Researcher: The target is a toxin from Pseudomonadota, or possibly one domain of it.

Target sequence: MKAIFFETTSFSATVHDYLVEDEYRRMQNHLIAHPEVRTVMPRTGGFRKMRWQDGRRSKGKGGGLRVIYYWLATECQFWMFAIYDKDELENLTRDQEKALERAISHELKLRGVI

Starting minibinder: MKKEKYYILQKQLILEKDGTYTIIIKLLNLETKEETEFTYDVEAKTRKEAGKKMYKIVQELNKKYKIEGLDGMPIDDLLQ

Computed backbone of the complex, before any changes:
């Protein structure tokens, strides 16, 4: 399967703080191989959360990265939204979930997907 | 206080021959449908640096306007 990766500006600014190019490429390949394995974040309009481990970027906070993304299966597109250390965000609030849902719905409408 | 609403149609990082990056951001005004393109010559020599500069530019746009879509979301509220 071939897929296109879009990055939000926030994701582009932060991903290389956590992952070197080879690790990011491996993460992209993992997503391509397993596009629907991760649980959809409820009430976000379809965003998914994935754990990713990279020992070279440990901050001494227990390790582990979280990646929030959207998989648009009809277009074979991954929309990379955020990457962060798991100790910084565990659960979204109800308002944050609604904000993600509104934003992805608006984004898809503007692009002519829905 | 009503801000004009824009959508970012395009974000490009172009690696120039001298090894630096040019940033191109194209905006769509959601009320008038007017498209406006901004070009930024940045002294960044890596994609990482260029990406951080693009993020700062988008943050400044979001202070002046309302950026719709995923680039308009306050990521700090989600992380902290």
């Amino acid at each position: 399967m071939k897929a296109i990766f879009f990055e939000t500006t926030s994701f582009s600014a932060t991903v290389h703080d956590y992952l070197v190019e080879d690790e990011y490429r491996r993460m992209q390949n993992h997503l391509i191989a397993h596009p629907e394995v991760r649980t959809v974040m409820p009430r976000t309009g379809g965003f998914r959360k994935m754990r990713w481990q990279d020992g070279r970027r440990s901050k001494g906070k227990g390790g582990g990265l979280r990646v929030i993304y959207y998989w648009l299966a009809t277009e074979c597109q991954f929309w990379m939204f955020a990457i962060y250390d798991k100790d910084e965000l565990e659960n979204l609030t109800r308002d944050q979930e609604k904000a993600l849902e509104r934003a992805i719905s608006h984004e898809l409408k503007l692009r002519g997907v829905i | 206080m009503k801000k004009e609403k824009y959508y970012i149609l395009q974000k490009q990082l172009i690696l120039e021959k001298d090894g630096t990056y040019t940033i191109i951001i194209k905006l769509l005004n959601l009320e008038t449908k007017e498209e406006t393109e901004f070009t930024y010559d940045v002294e960044a020599k890596t994609r990482k640096e260029a990406g951080k500069k693009m993020y700062k530019i988008v943050q400044e746009l979001n202070k002046k306007y309302k950026i719709e879509g995923l680039d308009g979301m306050p990521i700090d509220d989600l992380l902290q």

Modeller: All structures and outcomes here are computed predictions, with no binding measurements behind them.

Researcher: Does P74→L compromise binding relative to the starting design?

Modeller: No, it is a large predicted improvement, and this variant becomes the parent. Proline in this binder loop makes no lasting target contact, whereas leucine rests against target T9. The backbone of neighbouring binder I75 also gains a hydrogen bond to target S10, though binder K11 loses one to T9. Removing proline's rigid ring may let the loop settle better.

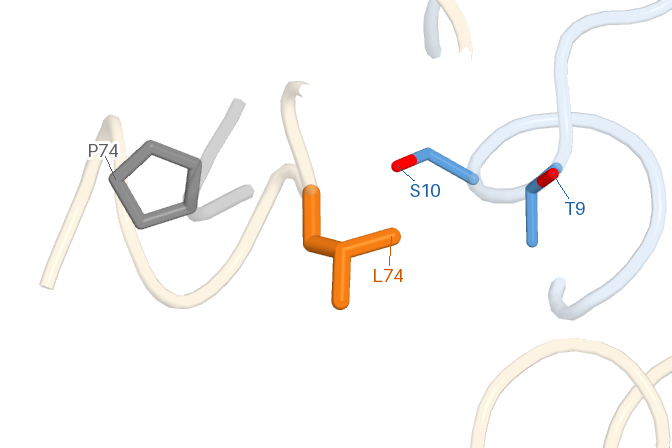
P74→L near target T9 and S10, with the old side chain gray, the new one orange and target residues blue. Throughout, dashed lines are the polar contacts of just the one model drawn; only those that persist from model to model count as bonds in the text.

Researcher: What do Y7→H and M73→Y do to affinity?

Modeller: They lower predicted affinity, so the parent stays. In the binder's first strand, histidine keeps tyrosine's hydrogen bond to target E107 but loses the one to R111. In the loop, Y73 still meets target A99 and A103 but gives up methionine's hydrophobic contacts with F81 and L100. Either loss could be responsible.

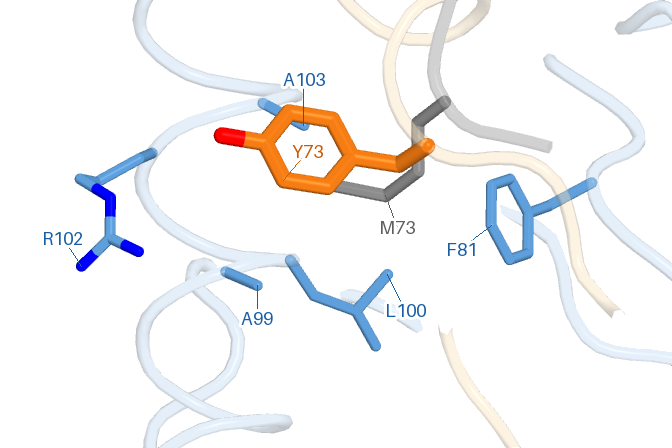
M73→Y with target F81, A99, L100, R102 and A103.

Researcher: What is the verdict on G69→H?

Modeller: Strongly detrimental in the prediction, and it is dropped. This loop glycine only grazes target H106, E107 and L110, and with histidine the binder cannot be placed reliably. The loop may need glycine's small size or backbone freedom.

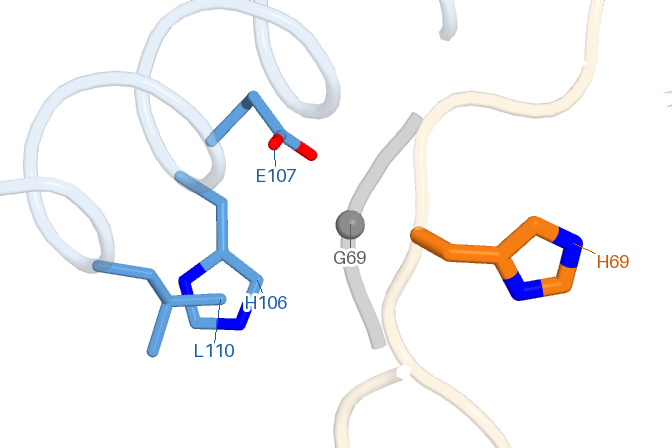
G69→H, overlaid on the parent's pose, beside target H106, E107 and L110.

Researcher: With L79→K, would the complex be more or less stable?

Modeller: Less stable, as modelled, so leucine stays. Both side chains reach target L89 from the binder's second helix, but charged lysine is probably a poorer partner for it. Hydrogen bonds also disappear between binder Y7 and target R111, and between the binder's L70 backbone and target E107.

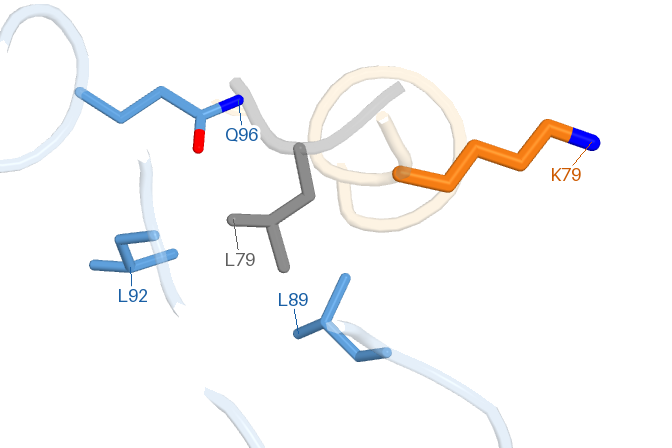
L79→K with target L89, L92 and Q96.

Researcher: In what direction, if any, would E68→V move binding?

Modeller: Predicted binding stays about level, and the parent is retained. Valine in this loop still lies against target H106 but cannot form glutamate's hydrogen bond to it. That bond may matter little, or new backbone hydrogen bonds to target T9 and S10 may compensate.

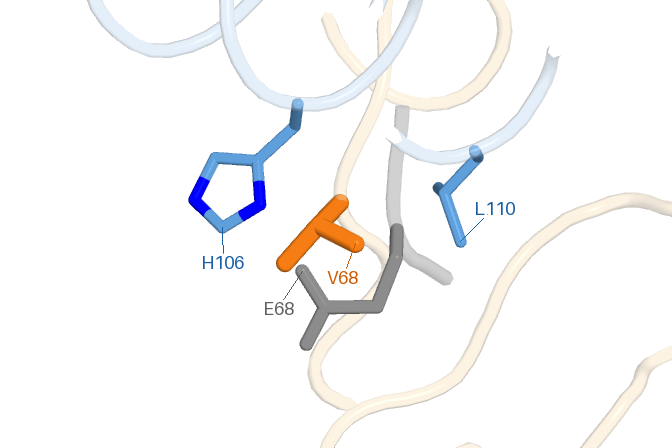
E68→V beside target H106 and L110.

Researcher: Does G51→S compromise binding relative to the parent?

Modeller: Yes, severely in the prediction, so it is discarded. Glycine in the binder's first helix just brushes target S12 and A13. Serine presses against S12, and binder R47 loses contact with target H16. The hydroxyl may fit poorly in this narrow space, though the contacts alone do not explain so large a drop.

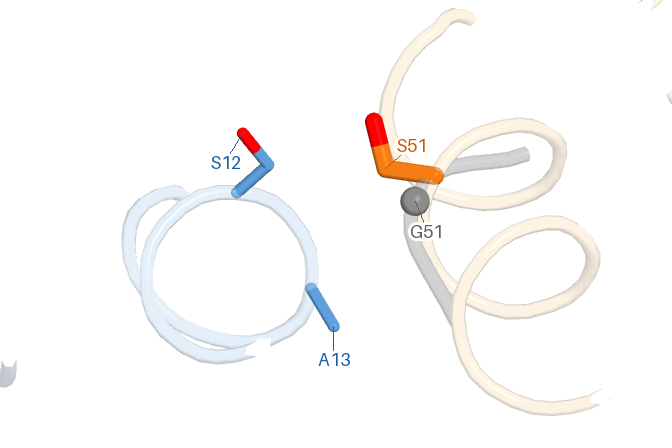
G51→S facing target S12 and A13.

Researcher: What do G51→A and L78→F do to affinity?

Modeller: They raise predicted affinity, and both enter the parent. Alanine meets target S12 as serine does, but without a hydroxyl. In the second helix, phenylalanine keeps leucine's contacts with target F81, Q96 and L100 and adds L92, plausibly filling this largely hydrophobic patch better. Neither substitution can take the credit alone. Binder R47 loses target H16 here too, so that loss is unlikely to explain the serine result.

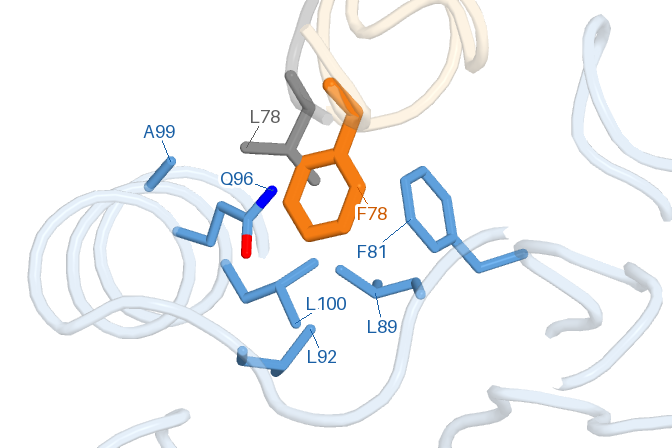
L78→F among target F81, L89, L92, Q96, A99 and L100.

Researcher: And the verdict on Y55→M?

Modeller: Highly detrimental to computed binding, so tyrosine stays. Methionine touches the same target residues from the first helix: T9, S10 and A13. However, binder M73 loses its backbone hydrogen bond to target S10, and binder L74 loses contact with T9. The aromatic ring may help hold that loop in place.

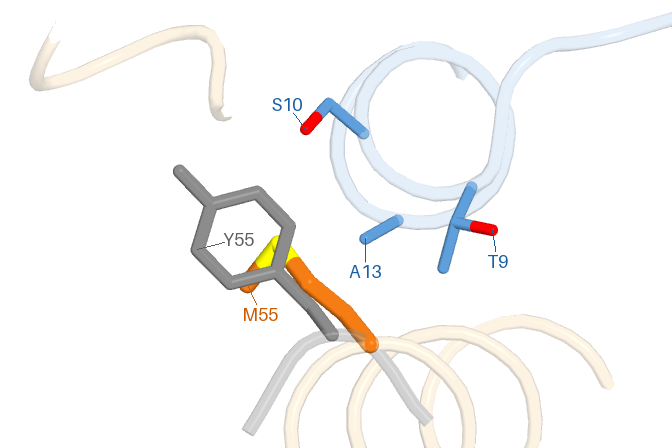
Y55→M against target T9, S10 and A13.

Researcher: Would F78→S with L79→S make the complex more or less stable?

Modeller: Much less stable, by the prediction, and neither is kept. Binder F78 lies against target F81, L92, Q96 and L100, and binder L79 against target L89, while neither serine holds any lasting contact. Small polar side chains presumably leave that hydrophobic surface uncovered.

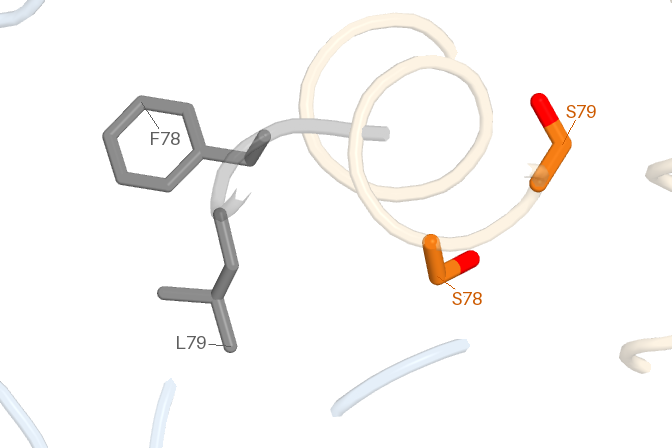
F78→S and L79→S, with the parent overlaid on the new pose and no target residue near enough to draw.

Researcher: Which way, if any, would D71→Y with F78→V move binding?

Modeller: Sharply downward in the prediction, leaving the parent unchanged. The variant has no dependable pose, so only the old contacts offer clues. Binder loop residue D71 hydrogen bonds to both the side chain and backbone of target T9, which bulky tyrosine is unlikely to reproduce. Valine may also be too short to replace phenylalanine.

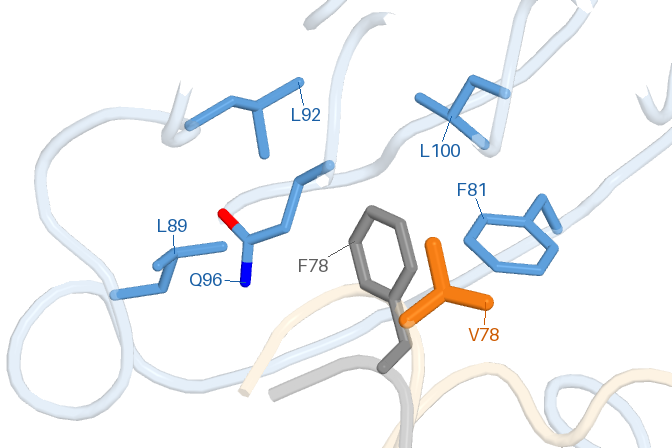
F78→V, overlaid on the parent's pose, with target F81, L89, L92, Q96 and L100.

Researcher: Do L30→S and F78→H compromise binding?

Modeller: Yes, predicted binding falls steeply, and both are dropped. The binder's placement becomes uncertain. Serine replaces a loop leucine that touches target L110, and histidine offers a more polar ring where phenylalanine meets target F81, L92 and L100. Either could cost hydrophobic contact.

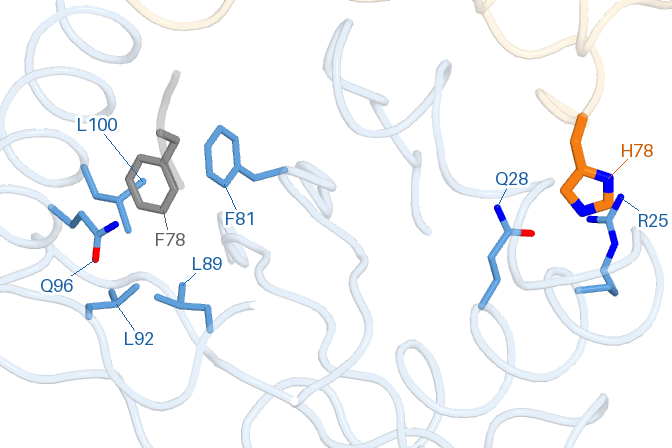
F78→H, overlaid on the parent's pose, with target R25, Q28, F81, L89, L92, Q96 and L100.

Researcher: What do L30→I and Y55→Q do to affinity?

Modeller: They greatly lower expected affinity, so the parent stands. No trustworthy pose emerges. Isoleucine preserves the hydrophobic character of the residue facing target L110, whereas glutamine removes the ring lying over target T9, S10 and A13. Given Y55→M, glutamine is the likelier cause, although this pair cannot establish that.

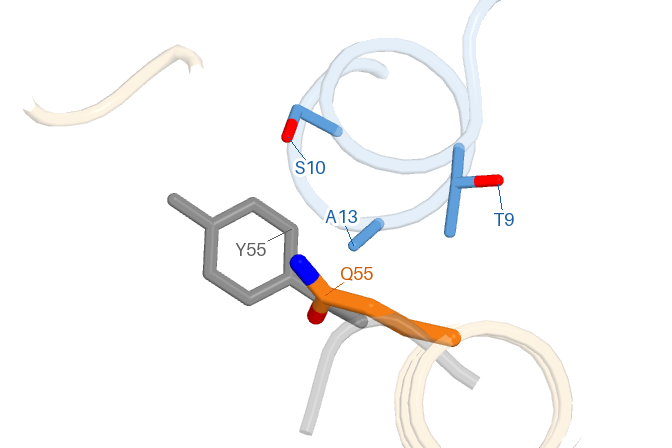
Y55→Q with target T9, S10 and A13.

Researcher: What is the verdict on Y55→G with M73→A?

Modeller: Very detrimental, as modelled, and neither carries forward. The new contacts are too uncertain to read. Glycine removes the tyrosine ring and can destabilise a helix, while alanine probably lacks methionine's reach toward target F81, A99 and L100.

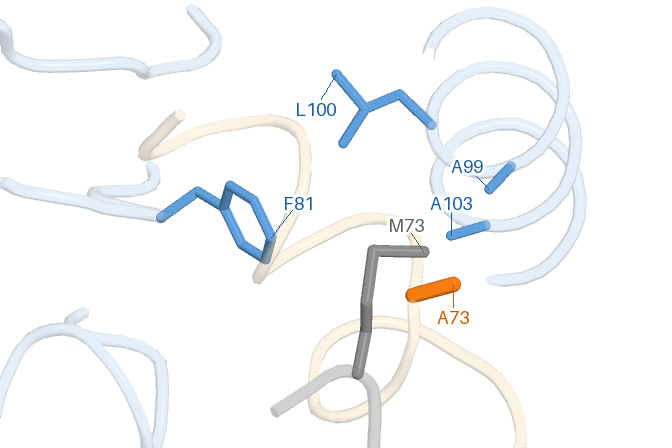
M73→A, overlaid on the parent's pose, with target F81, A99, L100 and A103.

Researcher: If K52→T goes in, is the complex more or less stable?

Modeller: It is predicted to be far less stable, so lysine remains. From the first helix, lysine forms a salt bridge with target D17 and a hydrogen bond to the backbone of target A13. Short, uncharged threonine makes neither and only skims A13, suggesting that reach and positive charge matter here.

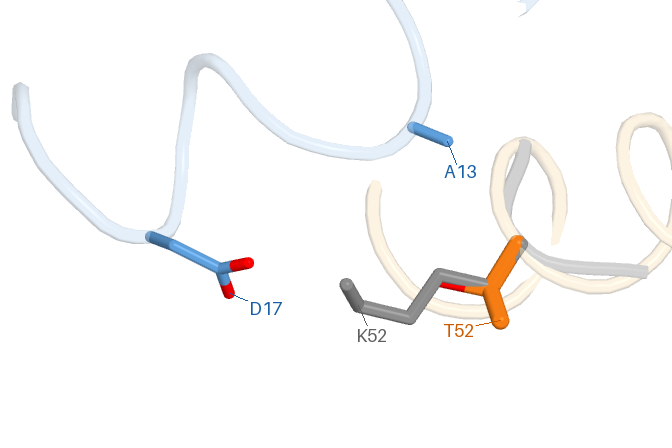
K52→T near target A13 and D17.

Researcher: In what direction, if any, would N62→A with M73→I move binding?

Modeller: Upward in the prediction, and this variant becomes the parent. Isoleucine keeps methionine's contacts with target F81, A99 and L100 and its backbone hydrogen bond to S10, and regains target A103. Binder M54 picks up target T9 as binder Y55 and L74 lose it, and binder L79 adds target Y84. Position 62 has no lasting target contact before or after, but alanine may steady the first helix, so either substitution could contribute.

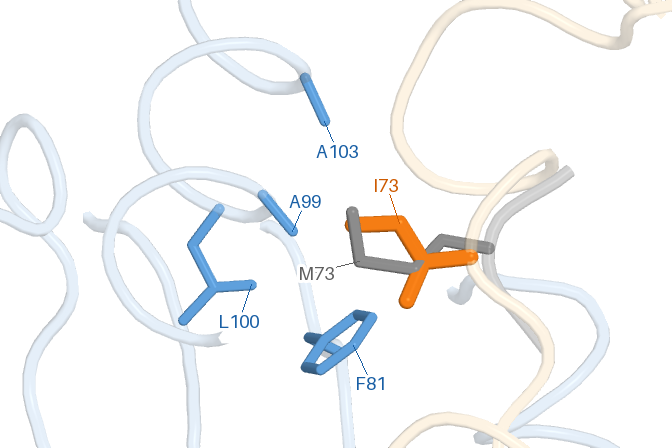
M73→I among target F81, A99, L100 and A103.

Researcher: Does Y55→N compromise binding relative to this parent?

Modeller: Yes, the predicted loss is large, and tyrosine is retained. It covers target S10 and A13, whereas the asparagine variant cannot be positioned with confidence. As with the other replacements here, losing the broad aromatic ring is a plausible cause.

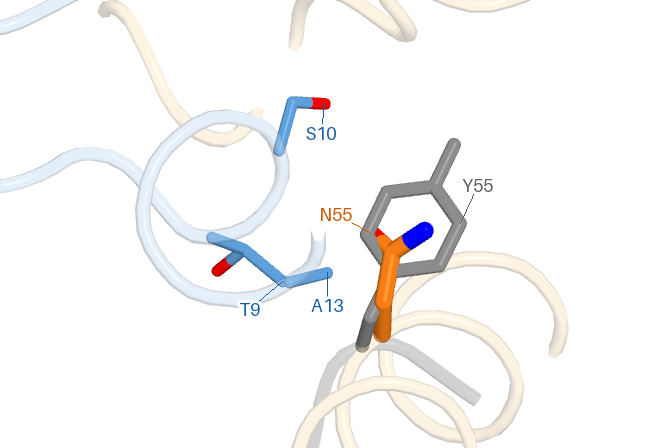
Y55→N with target T9, S10 and A13.

Researcher: Which design is best overall?

Modeller: The one carrying G51→A, N62→A, M73→I, P74→L and L78→F. It has a confidently modelled interface and is predicted to bind far better than the start.

Its sequence: MKKEKYYILQKQLILEKDGTYTIIIKLLNLETKEETEFTYDVEAKTRKEAAKKMYKIVQELAKKYKIEGLDGILIDDFLQ

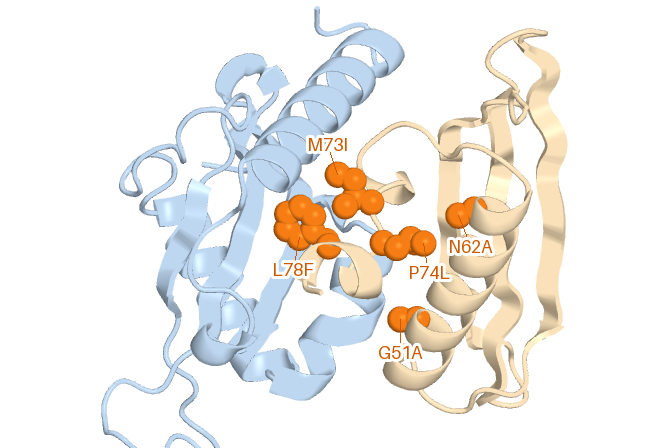
The whole final complex, with the target pale blue, the binder pale orange and side chains that differ from the start as orange spheres.

Researcher: What does this target want from a binder?

Modeller: The predictions favor hydrophobic side chains over target F81, L89, L92, L100 and A103, supplied by binder I73, F78 and L79, though the support for I73 and F78 comes from paired substitutions. In the binder's first helix, they favor tyrosine at 55 against target S10 and A13, lysine at 52 toward target D17, and a small residue such as alanine at 51. In the binder's loop, they favor glycine at 69 and leucine over proline at 74, while 68 tolerates valine. Binder L70 against target F47 and W79, and binder D71 bonded to target T9, also carry the modelled interface, though no variant isolates them.

The predictions argue against serine at binder position 51, threonine at 52, histidine at 69, losing the ring at 55, and small or polar side chains at 78 and 79.